# Substitutions in a nanobody directed at a lipocalin-like protein

A glutamate on one strand of the target, a lipocalin-like domain-containing protein from Bacteroidota, stands out in a site otherwise rich in tyrosines. The starting nanobody (VHH) meets it with salt bridges from CDR3 and a hydrogen bond from CDR1.

Target sequence: MKRTTCLCIVFFLALFTTSCQKNFNHYRELAYGKWELVSVDGAAPAAGEQLYFKTSTSVSLTREGIAYDGQYQFYSNVLTTYFEKYQNLYQEWRIQVMKDSLMRAVVELREMNSDTLDTGSILEYRKIPL

Starting nanobody: QVQLQESGGGLVQAGGSLRLSCAASGSDIRIVNAGWYRQAPGKQRELVAHSIDNIGTNYADSVKGRFTISRDNAKNTVYLQMNSLKPEDTAVYYCNARILDADDNSYRYWGQGTQVTVSS

Backbone model:
């Protein structure tokens, strides 16, 4: 007997569908902890930035010594963050690498209040101690 | 192939209302994040509203209290209810959505735009 899904088959079945397993997102587990921005398009960042993934839905952004609470989700390999109290900063970026304390991602959407900011930048973060 | 189609635009008097719709076509897709953007002649495209699944909504200051974004996930459709319209709201309105497909790929799509014209 095979499981068909992690969610869709509840009758003693062991089969999980490929679709259900493909939606399982390991990135959340890898993300827990604190990350420091170390590169923007291969160059040093213009300003320091830290992300602290605290729970399965909560993330904190630190810039200029001030921490702002926000929320995040992963949709497949795309990270979405929203920081209402940091000028409604909304970001989506695609994870290219997440291993060995390195996260590399491409910015697919970045907005602050009603302004759309540049996209296509490659960002790198390094996990740091709490 | 996933496509977004806006509808509901048109000409309306100041103080009036319009409801925009954005339907996503495709098999076994799910809209996870969606937004409405607008671009007036000679201006840059700007965010009007975001519906951020499980997180919340965000509105441009110029439309807060007048516009409401909503969606019907069963119909894969996003709406923008626009009330108390002003001439300054005149623009082409674009739908944008992040969609998960049947293969668990996550991409953003843009609609073609729909014209909203508010006369004084």
């Amino acid at each position: 007997m095979k499981r068909t899904t992690c969610l869709c088959i509840v009758f003693f079945l062991a089969l999980f569908t490929t679709s259900c397993q493909k939606n399982f997102n390991h990135y959340r587990e890898l993300a827990y902890g604190k990350w420091e921005l170390v590169s923007v398009d291969g160059a040093a960042p213009a300003a320091g930035e830290q992300l602290y993934f605290k729970t399965s839905t909560s993330v904190s952004l630190t810039r200029e010594g001030i921490a702002y609470d926000g929320q995040y989700q992963f949709y497949s390999n795309v990270l979405t963050t929203y920081f209402e109290k940091y000028q409604n900063l909304y970001q989506e970026w695609r994870i290219q690498v997440m291993k060995d304390s390195l996260m590399r991602a491409v910015v697919e959407l970045r907005e602050m209040n009603s302004d759309t900011l540049d996209t296509g930048s490659i960002l790198e973060y390094r996990k740091i101690p709490l | 192939q996933v496509q977004l189609q806006e509808s509901g635009g048109g000409l309306v008097q100041a103080g009036g209302s319009l409801r925009l719709s954005c339907a996503a076509s495709g098999s076994d897709i799910r809209i996870v994040n969606a937004g409405w953007y607008r671009q007036a002649p000679g201006k840059q495209r700007e965010l009007v509203a975001h519906s951020i699944d499980n997180i919340g909504t965000n509105y441009a200051d110029s439309v807060k209290g007048r516009f409401t974004i909503s969606r019907d996930n069963a119909k894969n459709t996003v709406y923008l209810q626009m009330n108390s319209l002003k001439p300054e709201d005149t623009a082409v309105y674009y739908c944008n959505a992040r969609i998960l497909d049947a293969d668990d790929n996550s991409y953003r799509y843009w609609g073609q735009g729909t014209q909203v014209t508010v006369s004084s």

The structures and binding outcomes described here all come from computational prediction, and none has been measured. Residues are numbered sequentially along each chain, without an antibody numbering scheme, and the glutamate is target Glu92. Each variant is made from, and compared with, the current lead, initially the starting nanobody.

(1) Arg108Tyr, in CDR3, leaves predicted binding unchanged. The arginine forms a salt bridge with target Glu92 and rests against target Leu109, whereas tyrosine keeps only the leucine contact. This bridge appears dispensable, perhaps because binder Arg98 still pairs with the same glutamate. The starting design remains the lead.

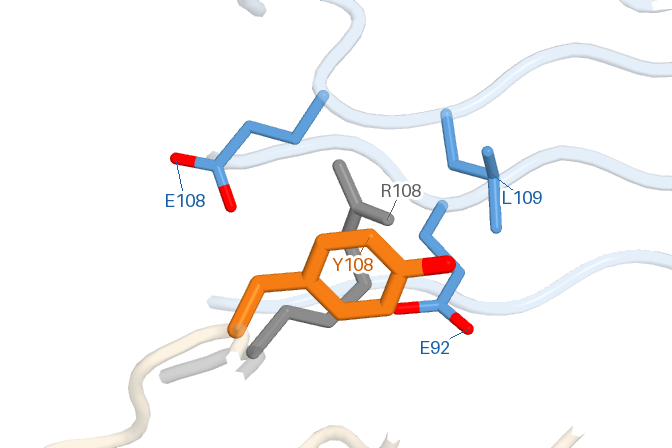
Arg108Tyr near target Glu92, Glu108 and Leu109, with the old side chain in gray, the new one in orange and target residues in blue. Dashes in these pictures mark polar contacts in a single prediction; the text goes by what most predictions agree on, which may be fewer bonds.

(2) Ile55Val, in CDR2, is predicted to be tolerated, and the lead stands. Isoleucine lies across target Gln71, Tyr72, Gln73 and Tyr82. Valine, one carbon smaller, retains Gln71 and Tyr82, which suggests that the wider coverage adds little.

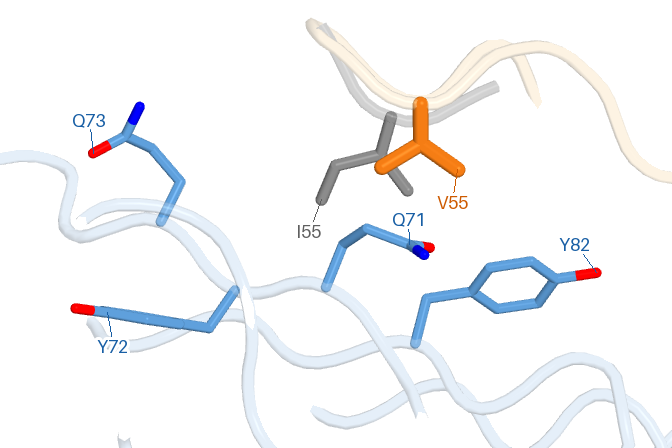
Ile55Val with target Gln71, Tyr72, Gln73 and Tyr82.

(3) Arg98Lys, in CDR3, is predicted to weaken binding and is discarded. Although close to the like charge of target Arg94, the arginine touches target Val78 and Glu92 and forms salt bridges with Glu92 and Glu108. Lysine keeps Val78 and Glu108 but loses Glu92. A broad guanidinium group probably spans the carboxylates better than a compact amine, although contacts also lapse elsewhere, including a backbone hydrogen bond between binder Leu47 and target Ser114.

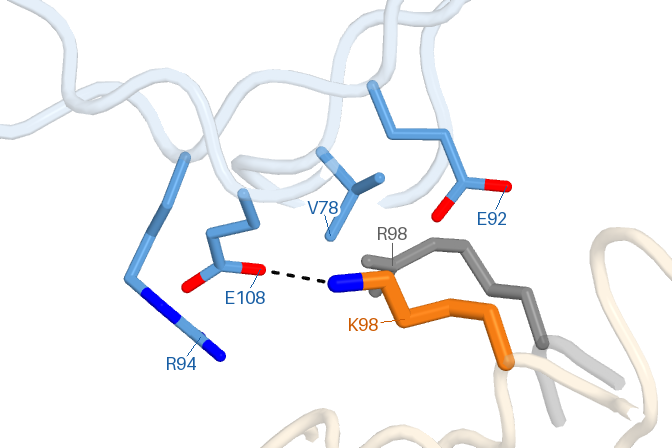
Arg98Lys among target Val78, Glu92, Arg94 and Glu108.

(4) The CDR1 variant Asn33Gln ranks level with the current lead and does not replace it. Asparagine hydrogen-bonds to target Thr80, Tyr90 and Glu92, while the longer glutamine simply leans on Tyr90. Those bonds may offer little net benefit, since polar groups can also bond to water.

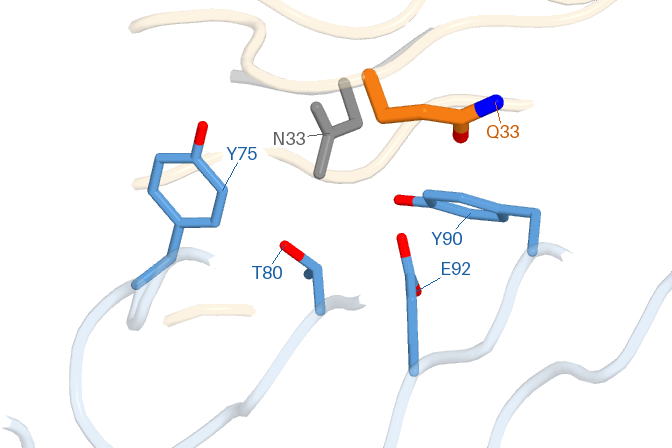
Asn33Gln with target Thr80, Tyr90 and Glu92.

(5) With Ile52Leu in CDR2, predicted binding is unchanged, as is the lead. Both isomers sit against target Tyr82 and Tyr90, so this aromatic surface seems to accept either branching pattern.

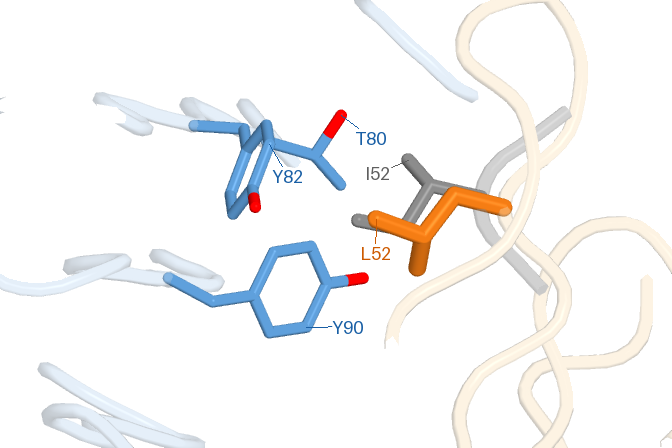
Ile52Leu beside target Thr80, Tyr82 and Tyr90.

(6) Asp103Tyr, in CDR3, makes no appreciable difference to the ranking and is not retained. Neither residue has a lasting contact with the target, which probably explains why exchanging a charge for a ring matters so little.

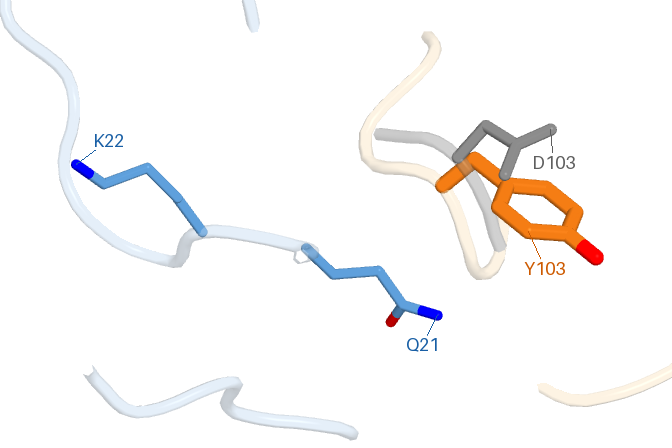
Asp103Tyr with target Gln21 and Lys22.

(7) His50Tyr, in CDR2, is predicted to be neutral, so histidine stays. Either ring lies against target Tyr90, but tyrosine gives up the hydrogen bond to target Glu111. The backbone bond between binder Leu47 and target Ser114 also disappears, so its loss need not carry a penalty.

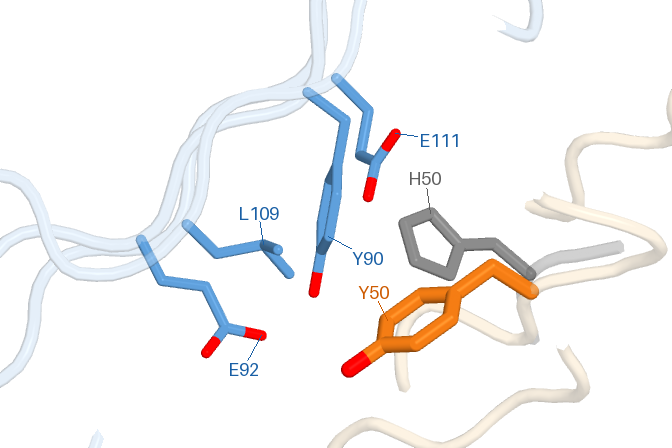
His50Tyr with target Tyr90, Glu92, Leu109 and Glu111.

(8) Val32Pro, in CDR1, ranks alongside the current lead without displacing it. Proline takes over valine's contact with target Tyr75. A small nonpolar residue appears sufficient here, even one that constrains the backbone.

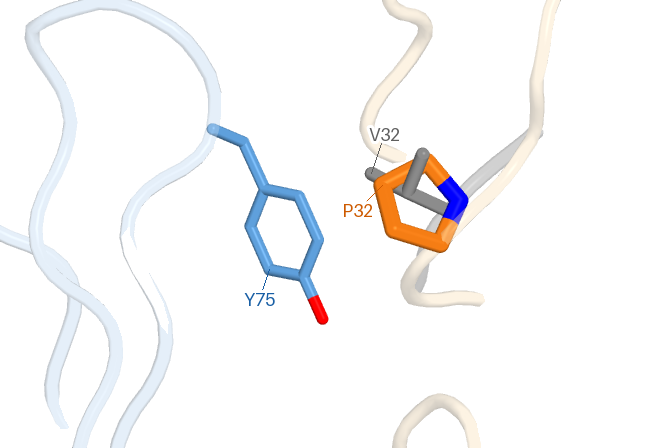
Val32Pro beside target Tyr75.

(9) The charge reversal Asp104Arg, in CDR3, is predicted to be tolerated but is not carried forward. The hydrogen bond to target Ser76 survives, as it uses the binder's backbone. Arginine also reaches target Phe24, with no evident benefit.

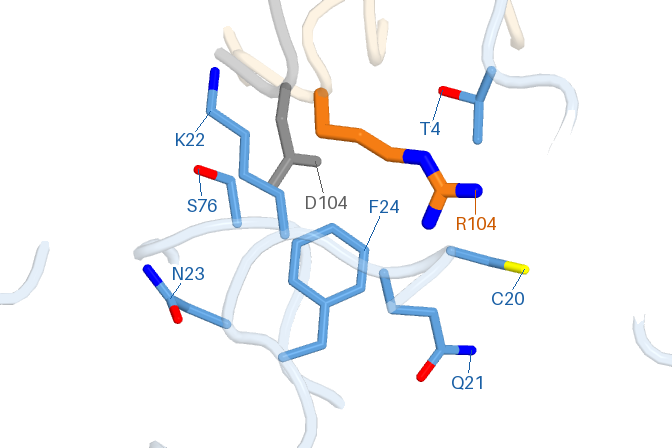
Asp104Arg with target residues including Lys22, Asn23, Phe24 and Ser76.

(10) Leu100Ile, also in CDR3, neither strengthens nor weakens predicted binding, and leucine is kept. Each isomer touches target Tyr75, apparently offering the ring a comparable nonpolar surface.

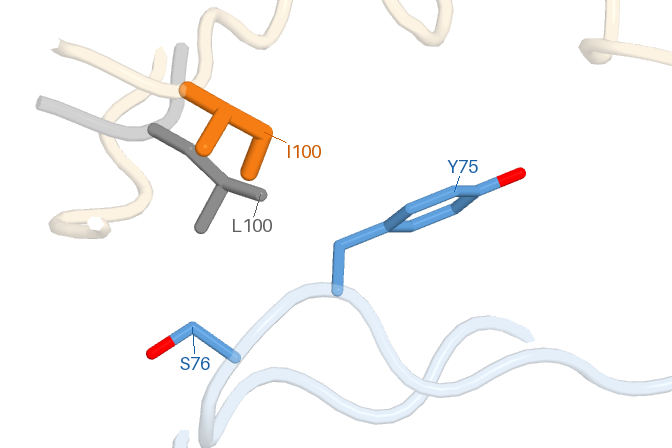
Leu100Ile near target Tyr75 and Ser76.

(11) Asp104Ser leaves predicted binding unchanged and the lead in place. The backbone again bonds to target Ser76. Acidic, basic and small neutral residues thus fare alike at this CDR3 position, suggesting that its contribution comes from the main chain.

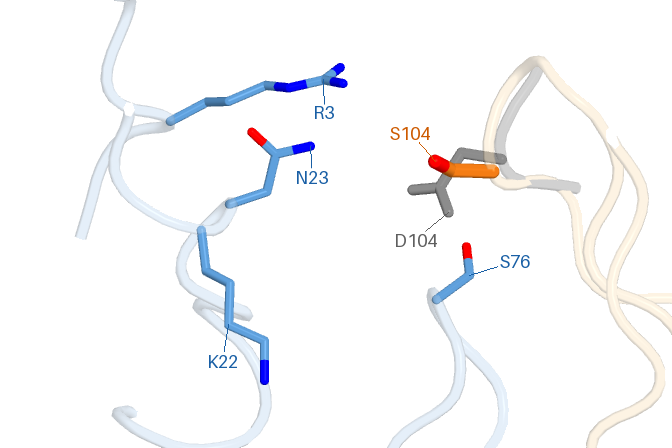
Asp104Ser with target Arg3, Lys22, Asn23 and Ser76.

(12) Ser106Thr, in CDR3, ranks higher and becomes the current lead. Both residues touch target Val78 and bond through their backbone to target Arg94, so the local contacts do not explain the gain. Elsewhere, binder Arg108 settles against target Glu92, and binder Asn33 against target Tyr90 while losing its bond to target Thr80. The branched threonine may steady the loop, although this is conjecture.

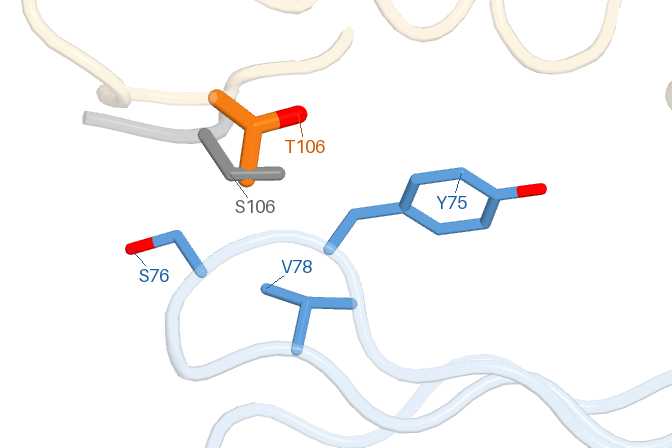
Ser106Thr beside target Tyr75, Ser76 and Val78.

(13) Asn58Tyr, in CDR2, is predicted to strengthen binding and joins Thr106 in the current lead. In the preceding lead, asparagine touches target Asn88 and hydrogen-bonds to the backbone of target Asn113. Tyrosine lies against Asn88, Asn113 and Ser114 and bonds to both the backbone and side chain of that serine, which also gains a bond from the backbone of binder Leu47. A large ring with a polar tip plausibly suits these target loops by combining packing with hydrogen bonding.

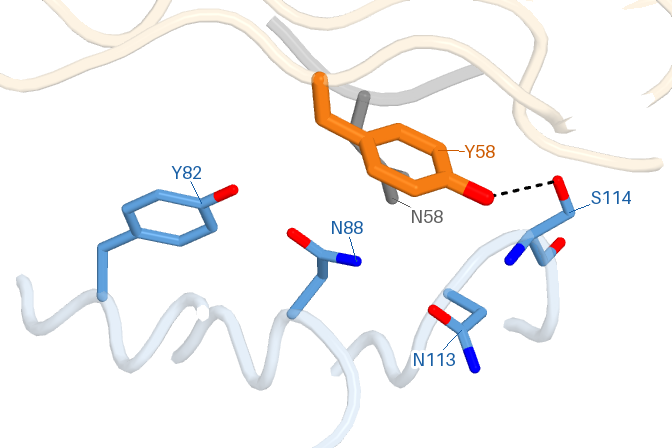
Asn58Tyr with target Tyr82, Asn88, Asn113 and Ser114.

(14) Asn33Arg, in CDR1, ranks about the same as the current lead and is not adopted. Asparagine's hydrogen bond to target Tyr90 gives way to packing against that ring and a salt bridge with target Glu111. Binder His50 meanwhile loses its bond to Glu111, so one interaction may merely replace another.

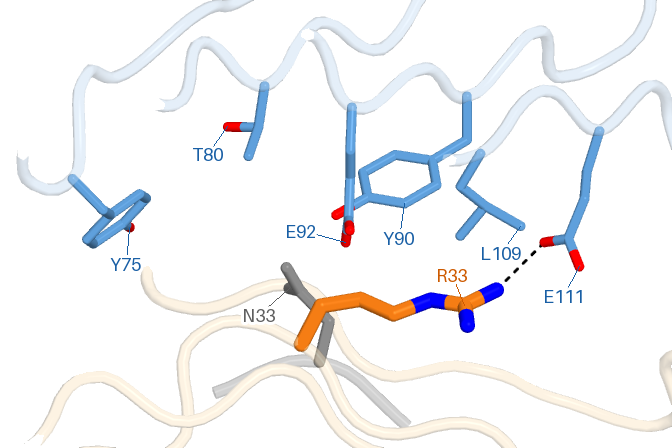
Asn33Arg with target residues including Tyr90, Glu92 and Glu111.

(15) With Tyr58Asp in CDR2, predicted binding is reduced, and the lead keeps its tyrosine. Aspartate touches only target Asn88, leaving target Asn113 and Ser114, and binder Leu47 loses its backbone bonds to Ser114. The short carboxylate probably lacks the necessary reach and may be costly to remove from water.

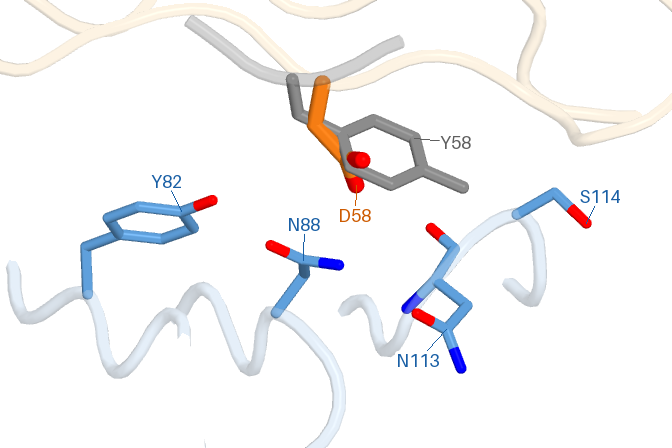
Tyr58Asp with target Tyr82, Asn88, Asn113 and Ser114.

(16) Arg30Lys, in CDR1, is predicted to be tolerated and leaves the lead as it is. Arginine only grazes target Tyr75, and lysine makes no persistent contact, consistent with a peripheral position.

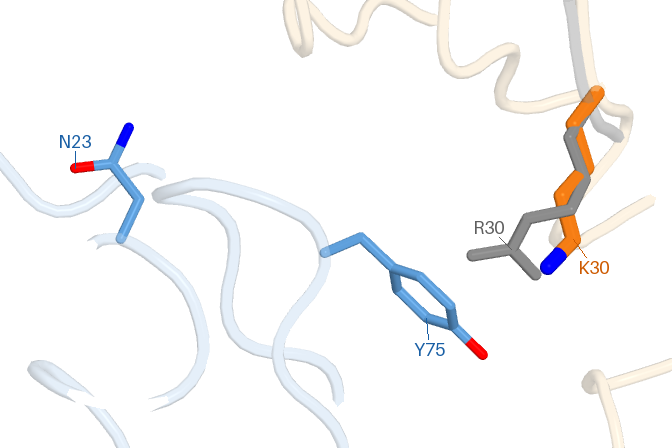
Arg30Lys with target Asn23 and Tyr75.

The best design overall carries Ser106Thr and Asn58Tyr. It ranks far higher than the starting nanobody, and its interface is predicted with confidence.

Final sequence: QVQLQESGGGLVQAGGSLRLSCAASGSDIRIVNAGWYRQAPGKQRELVAHSIDNIGTYYADSVKGRFTISRDNAKNTVYLQMNSLKPEDTAVYYCNARILDADDNTYRYWGQGTQVTVSS

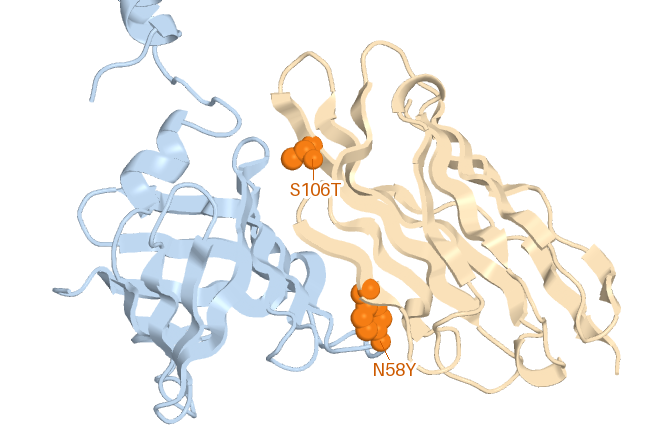
The final complex, with the target in pale blue, the binder in pale orange and the side chains introduced by Asn58Tyr and Ser106Thr as orange spheres.

For this target, the predictions favor a binder with tyrosine at position 58 to engage the target loops at Asn88, Asn113 and Ser114, threonine at 106 against target Val78, and arginine at 98 between target Glu92 and Glu108. Nonpolar residues at binder positions 32, 52 and 55 cover target Tyr75, Tyr82 and Tyr90 and accept the modest changes of shape tried. Framework Tyr37 and Leu47 meet target Glu111, and Leu47 also Ser114, but their importance is untested. Binder positions 30, 33, 50, 100, 103, 104 and 108 tolerate the substitutions examined without predicted gain. The predictions argue against a short acidic residue at 58, and against lysine at 98 even though it preserves the charge.